Q: How does a small protein grip a surface where greasy side chains lie among carboxylates and exposed backbone groups? Covering the first is favorable, but the others need new partners when they lose their water. That is the problem on DNA polymerase subunit beta from Geminocystaceae, and the sequence here may be a single domain of it.

The target: MLLLSHSEIEQRLKISLNQLFDICQQYNIKEMALFGSILRDDFNNKSDIDFLISFQPNTPQGLLTISKLKSHLESLLNYPVDITIKDSLKDGDNWIRRNEILNTAQTIYE

The starting minibinder, 74 residues long: QSFEEMIEEAREKRKKYGGNAYRLKYKVEKYEENGQIELARAYALVLVEYLEKNAKTESRKRLLEEARKWLKEN

Predicted complex (target, then binder):
Amino acid sequence: MLLLSHSEIEQRLKISLNQLFDICQQYNIKEMALFGSILRDDFNNKSDIDFLISFQPNTPQGLLTISKLKSHLESLLNYPVDITIKDSLKDGDNWIRRNEILNTAQTIYE
Amino acid sequence: QSFEEMIEEAREKRKKYGGNAYRLKYKVEKYEENGQIELARAYALVLVEYLEKNAKTESRKRLLEEARKWLKEN
């Protein structure tokens, strides 16, 4: 598992992180972190991009909002995107997945 | 551009970013990559100034330590 600079993340994703930051502001995101294969040596063109996010207080978080965010990120990145809401990890039964995500996620926006 | 002017530029950017520390970190990295070390220092100093009062999360505490180390080395 690697800790990546912003430049290294940009190299893997082939975009400016300013574009991600603008999306975060547009959707009232409080925190955004990466986890999964983007942080590993086996990252490739067929990988998903896994985001762990939380929203600012009083932000609507319905399925339509999350679907729009996912589509916007996929359009920007040209990779499939998976979004995990940080608070949703408290309720999961899969403690192995929860611990791996929380211990390996790298914050890029806060 | 004097160093004082660089500091003031960085403080104006901090205001625009609404306290998002990682946007300042990004500026430090980009100025360093471009060889603009005095600008990178100015943004790093403003980042440290902000985080000394606003680092409540572990990610921000780590960022503060990294920024301080970078300033000592550059």
């Amino acid at each position: 598992m690697l800790l990546l600079s912003h430049s290294e993340i940009e190299q893997r994703l082939k975009i400016s992180l300013n574009q991600l930051f603008d999306i975060c502001q547009q959707y009232n995101i409080k925190e955004m972190a990466l986890f999964g294969s983007i942080l590993r040596d086996d990252f490739n063109n067929k990988s998903d991009i896994d985001f762990l996010i939380s929203f600012q207080p009083n932000t609507p978080q319905g399925l339509l909002t999350i679907s729009k965010l996912k589509s916007h990120l996929e359009s920007l990145l040209n990779y499939p995107v998976d979004i995990t809401i940080k608070d949703s990890l408290k309720d999961g039964d899969n403690w192995i997945r929860r611990n791996e995500i929380l211990n390996t996620a790298q914050t890029i926006y806060e | 551009q004097s160093f004082e002017e660089m500091i003031e530029e960085a403080r104006e950017k901090r205001k625009k970013y609404g306290g998002n520390a990682y946007r300042l970190k990004y500026k430090v990295e980009k100025y360093e990559e471009n060889g603009q070390i005095e600008l990178a220092r100015a943004y790093a100093l403003v980042l440290v100034e902000y985080l000394e009062k606003n680092a409540k999360t572990e990610s921000r505490k780590r960022l503060l330590e990294e920024a301080r180390k970078w300033l000592k080395e550059n």

A: The binder's second helix lies against target H6, E10, L17 and F21 and reaches the strand from T107 to Y109. Two binder loops and the start of helix 4 gather around the target's terminal E110. All structures and binding effects here are computed rather than measured, and they may be mistaken.

Q: Each step mutates the parent, meaning the best binder so far. What does Y to L at position 26 do?

A: Y26, on helix 2, rests against target H6, E10, L17, N18 and F21 and hydrogen bonds to E10 and S16. The mutation is predicted to be harmful, and no reliable bound arrangement emerges. Leucine probably cannot replace both a broad ring and a hydroxyl.

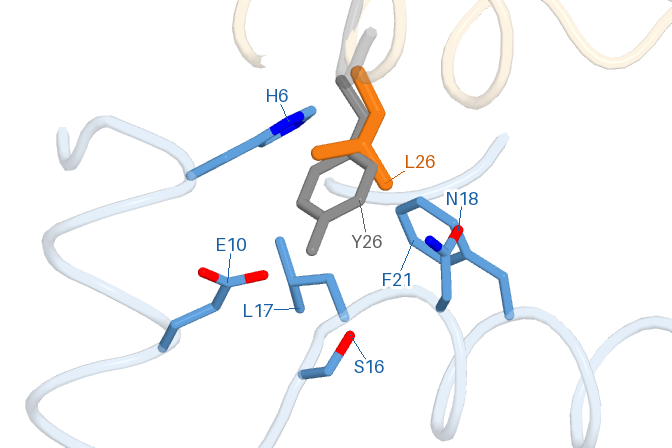
Y to L at position 26, with the old side chain gray, the new one orange, and target H6, E10, S16, L17, N18 and F21 blue. Only one of the repeated predictions is pictured each time, with dashes for its possible hydrogen bonds; some don't hold up in repeat predictions, and the text doesn't count them.

Q: And Y to S at position 26, with T to S at position 57?

A: Y26 spans that same patch, while loop residue T57 touches and hydrogen bonds to target E110. Predicted affinity falls, and the binder's placement becomes uncertain. Keeping hydroxyls on smaller side chains seems insufficient, though either mutation could be responsible.

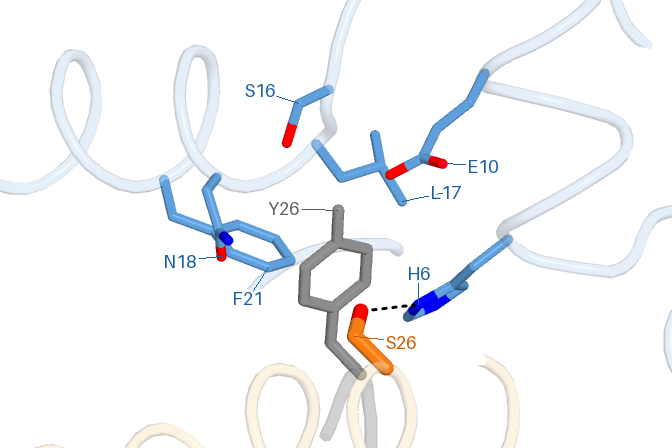
Y to S at position 26, near target H6, E10, L17 and F21.

Q: What about K to L at position 30?

A: K30, on helix 2, forms a salt bridge with target E10. Replacing it is predicted to weaken binding. The new contacts are unresolved, but leucine cannot pair with a carboxylate, which is the likely cost.

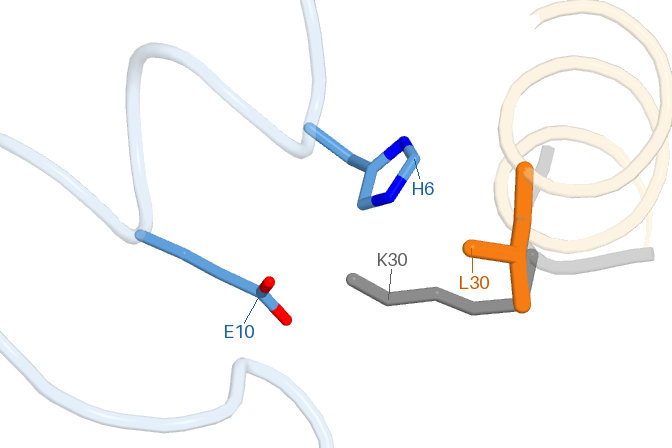
K to L at position 30, beside target E10.

Q: Suppose Y to S at position 26 comes with E to S at position 29.

A: Both original residues touch target H6, and E29 also hydrogen bonds to its backbone. The modelled interface deteriorates, leaving no dependable pose. Two serines presumably cover too little surface, but their effects cannot be separated.

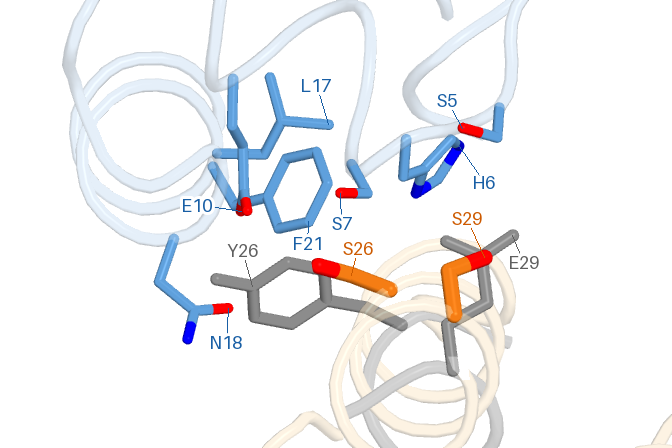
Y to S at position 26 and E to S at position 29, near target H6, E10 and F21.

Q: How about K to V at position 30 and T to V at position 57?

A: K30 pairs with target E10, and T57 bonds to target E110. Together the mutations are predicted to be harmful. The docking is unclear, although valine offers neither charge nor hydroxyl, so each glutamate may lose a partner.

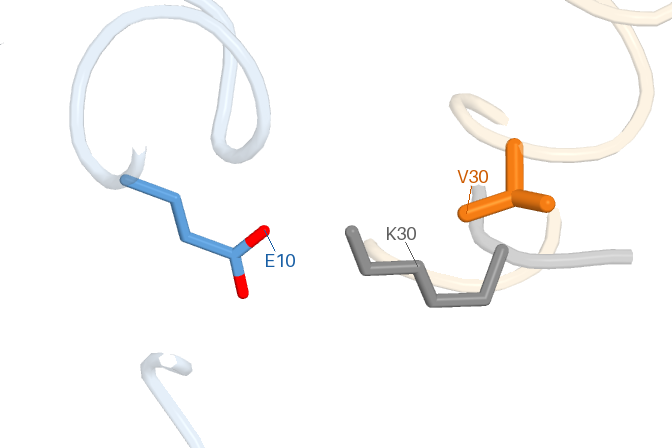
K to V at position 30, beside target E10.

Q: What happens with E to V at position 29?

A: E29 lies against target H6 and bonds to its backbone. The change is predicted to be harmless, with no clear gain, so the starting design stays the parent. Valine still touches H6, while binder Y26 loses its packing against target E10. The backbone hydrogen bond appears dispensable here.

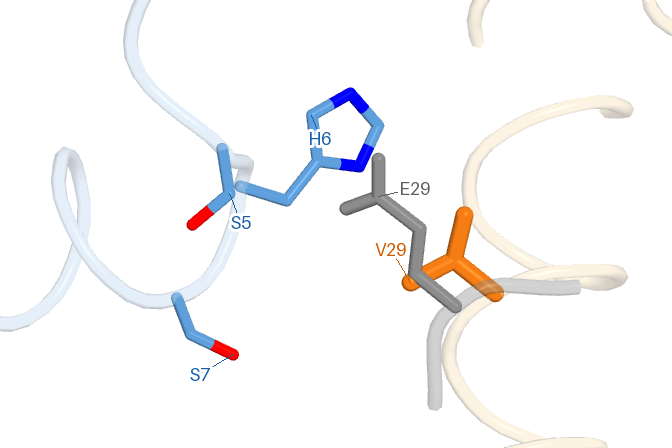
E to V at position 29, with target S5, H6 and S7.

Q: And K to Y at position 25?

A: K25, on helix 2, leans on target H6. Predicted affinity rises, and this variant becomes the parent. The tyrosine only grazes H6. Binder N20 gains a hydrogen bond to the backbone of target E110, while binder E29 loses its bond to the H6 backbone. These contacts do not clearly explain the gain.

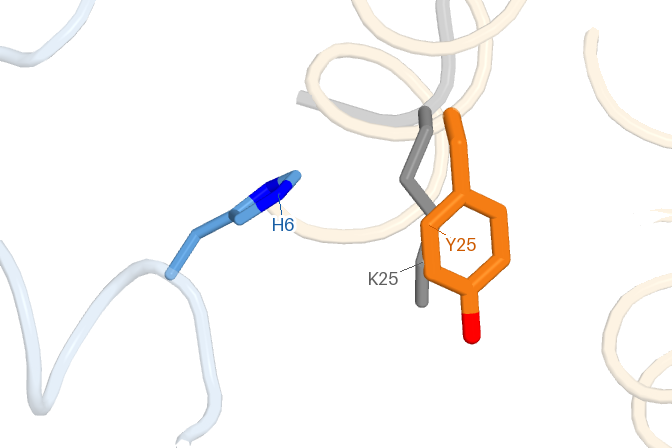
K to Y at position 25, beside target H6.

Q: What follows from A to P at position 21 with E to D at position 58?

A: A21, early in helix 2, shares a backbone hydrogen bond with target E110. E58, on helix 4, has no lasting target contact. The modelled interface deteriorates sharply, with no settled pose. Proline lacks an amide hydrogen and restricts the backbone, so it may disrupt that bond.

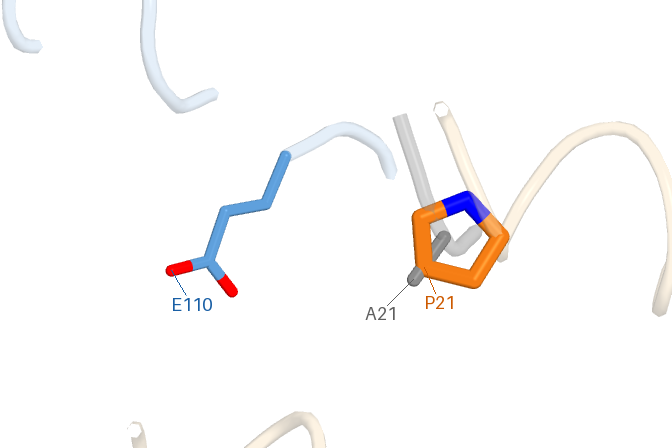
A to P at position 21, beside target E110.

Q: And A to P at position 21 alone?

A: The same backbone bond to target E110 is involved. This is predicted to weaken binding, though less than the pair did, and the placement is again uncertain. Proline seems costly in this parent, and the aspartate may have added to the damage.

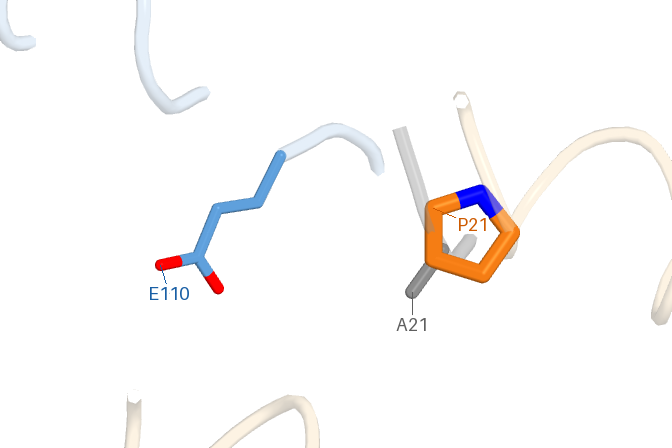
A to P at position 21, with target E110.

Q: What about N to R at position 20 together with E to W at position 66?

A: Loop residue N20 touches target Y109 and E110 and bonds to the E110 backbone, whereas E66, on helix 4, has no regular target partner. The modelled interface improves greatly, and both mutations are carried forward.

R20 lies against target Y109 and hydrogen bonds to it and to the backbones of target I29 and K30. W66 covers target L2. Binder Y25 now packs against target L2 and H6, and binder E29 against target S5, while binder R23 loses its contacts with target D22, Q25 and Y109. Arginine's reach and multiple donors plausibly suit the backbone carbonyls, and tryptophan suits the leucine, but neither can be credited alone.

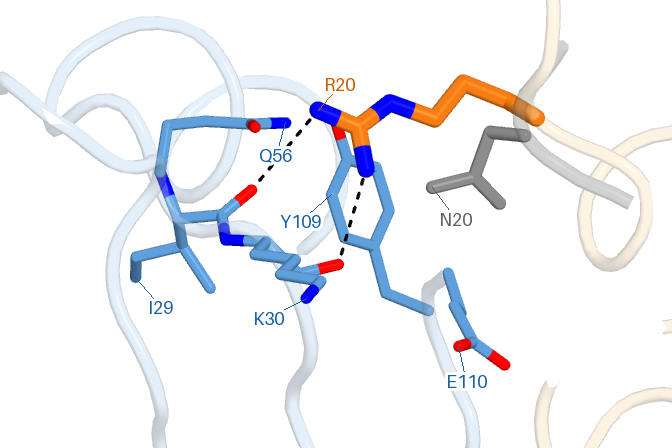
N to R at position 20, among target I29, K30, Q56, Y109 and E110.

Q: What does I to V at position 7 do?

A: I7 sits in helix 1 and makes no sustained contact with the target. Predicted affinity falls. Valine makes none either, so the contacts offer no explanation, though a smaller side chain might loosen the binder's own packing.

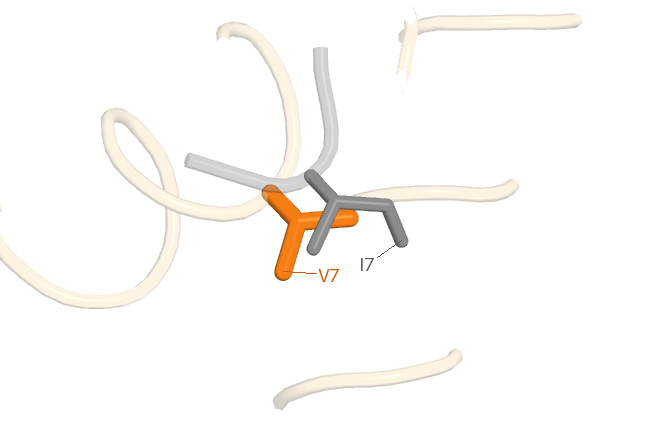
I to V at position 7, with no target residue near enough to draw.

Q: And R to E at position 23 with E to K at position 29?

A: On helix 2, R23 rests on target F21. E29 touches target S5 and H6, and in this parent bonds to both the backbone and side chain of H6. The pair is predicted to be very harmful, and no trustworthy pose remains. Either charge reversal could be at fault; glutamate at 23, for example, might repel target D22.

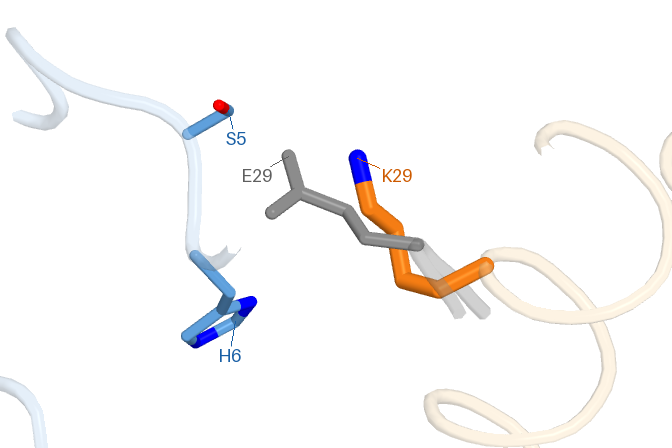
E to K at position 29, laid onto the parent's pose beside target S5 and H6.

Q: How does A to P at position 21 fare in the current parent?

A: A21 still has its backbone bond to target E110. Here the mutation is predicted to be helpful, and it is kept. Proline only brushes E110, and binder T57 and S59 lose their hydrogen bonds to it, but binder R23 regains target Y109. Perhaps, with R20 and W66 present, the binder can spare the backbone bond and benefit from a stiffer helix start. A mutation's effect can reverse with its surroundings.

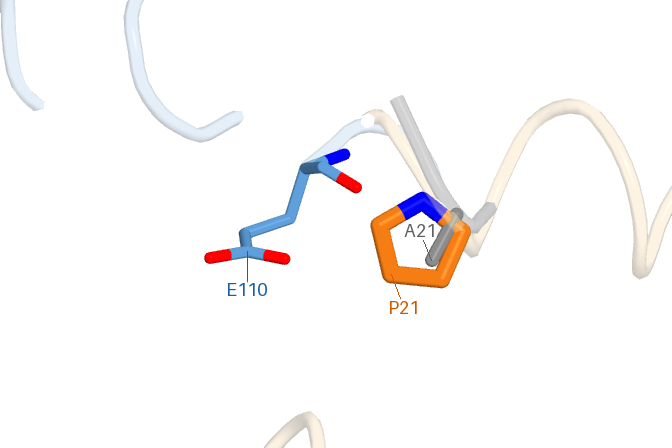
A to P at position 21, next to target E110.

Q: What about R to K at position 62?

A: R62, on helix 4, lightly contacts target M1, L2 and L102. The modelled interface deteriorates. Lysine merely skims target N103, and binder R23 loses target Y109, although binder T57 and S59 recover their bonds to target E110. Lysine may cover this greasy patch even less well than arginine.

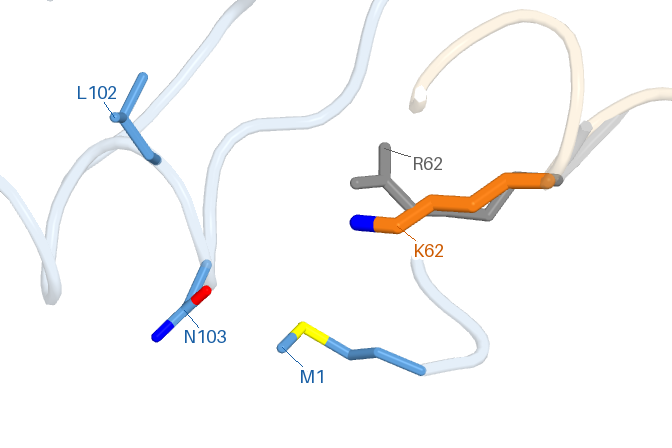
R to K at position 62, near target M1, L102 and N103.

Q: And F to L at position 3 with R to V at position 62?

A: F3, in helix 1, has no stable target contact, and R62 sits at the edge of that patch. The pair is predicted to strengthen binding and gives the new parent. V62 settles against target M1 and L2, binder T57 and S59 bond to target E110 again, and binder L3 stays off the interface. A compact nonpolar residue plausibly fits at 62, but position 3 may also contribute.

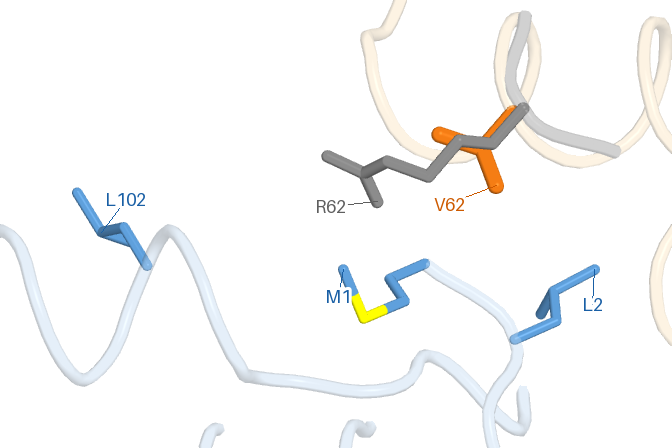
R to V at position 62, near target M1, L2 and L102.

Q: What comes of Y to V at position 26 with V to Y at position 62?

A: Y26 covers target H6, E10, L17, N18 and F21 and bonds to E10, while V62 meets target M1 and L2. Predicted affinity falls steeply, and the bound geometry is unresolved. Losing the ring at 26 fits earlier steps, though tyrosine might also crowd position 62.

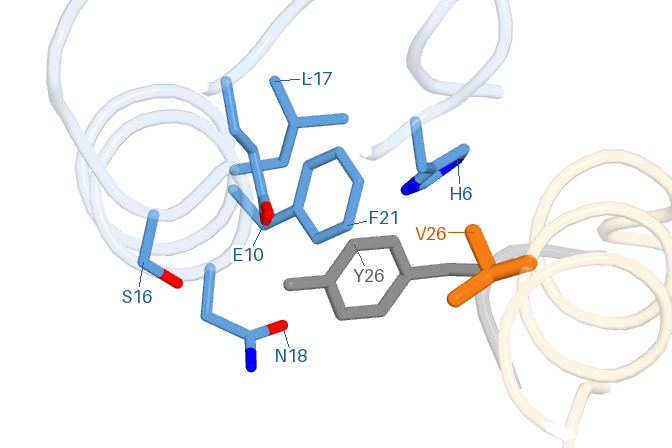
Y to V at position 26, near target H6, E10, L17 and F21.

Q: How about R to Y at position 60?

A: R60, on helix 4, lies against target E110 and forms a salt bridge with it. This is predicted to be very harmful, with no reliable placement. A neutral ring probably cannot satisfy that acidic chain end.

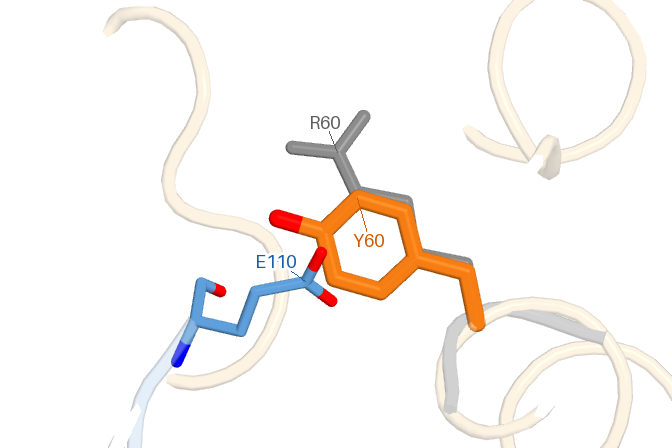
R to Y at position 60, laid onto the parent's pose beside target E110.

Q: And Y to K at position 25?

A: Y25 sits against target L2 and H6. Restoring lysine is predicted to weaken binding greatly. It still reaches both residues, although binder R23 loses target Y109. The contacts hardly explain so large a drop, but a rigid ring may cover this surface better than a flexible, charged chain.

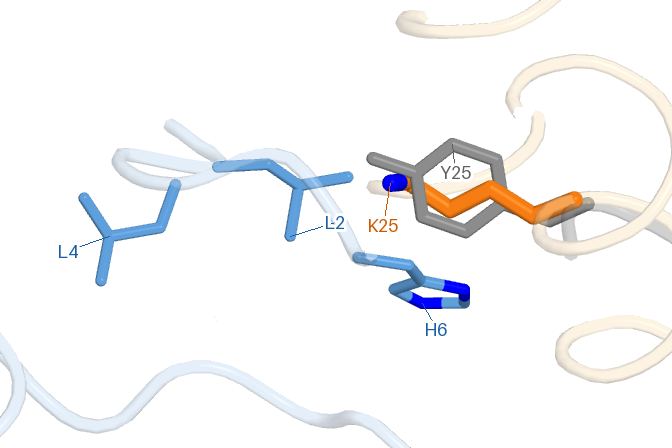
Y to K at position 25, with target L2, L4 and H6.

Q: What about Y to Q at position 25?

A: The parent's ring again starts on target L2 and H6. The modelled interface deteriorates severely. Glutamine keeps only H6, binder R23 loses target Y109, and binder V62 loses target M1. Since a neutral replacement also fares poorly, the missing ring is a likelier cause than lysine's charge.

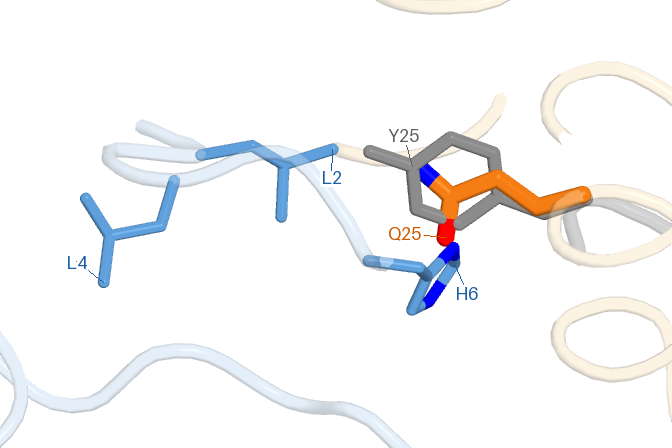
Y to Q at position 25, with target L2, L4 and H6.

Q: Which design comes out best overall?

A: It carries F to L at position 3, N to R at position 20, A to P at position 21, K to Y at position 25, R to V at position 62 and E to W at position 66. Its interface is confidently modelled, and its predicted binding is far better than the starting design's.

Its sequence: QSLEEMIEEAREKRKKYGGRPYRLYYKVEKYEENGQIELARAYALVLVEYLEKNAKTESRKVLLEWARKWLKEN

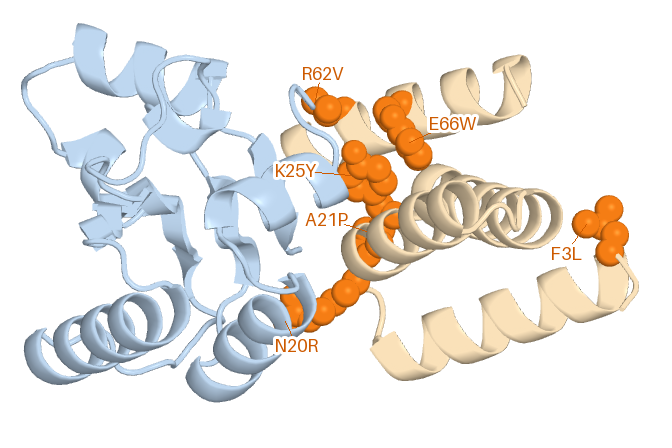
The whole final complex, with the target pale blue, the binder pale orange, and side chains that differ from the start as orange spheres.

Q: So what does this target want from a binder?

A: The predictions favor broad rings and nonpolar side chains over the target's early residues. Binder Y26 spans target H6, L17 and F21 while bonding to E10, and binder Y25 covers target L2 and H6. Binder V62 and W66 cover the patch at target M1 and L2, though each arrives alongside another mutation.

They also favor positive charges and hydrogen bond donors at the polar sites: binder K30 for target E10, binder R60, T57 and S59 for target E110, and binder R20 for target Y109 and the nearby backbone. Binder Y22 lies along target T107 to E110, but no step tests it.

The predictions argue against removing the rings at binder positions 25 and 26, neutralizing 30 or 60, reversing the charges at 23 and 29 together, placing lysine at 62, or trimming I7. They favor proline at 21 only in the parent that already holds R20 and W66.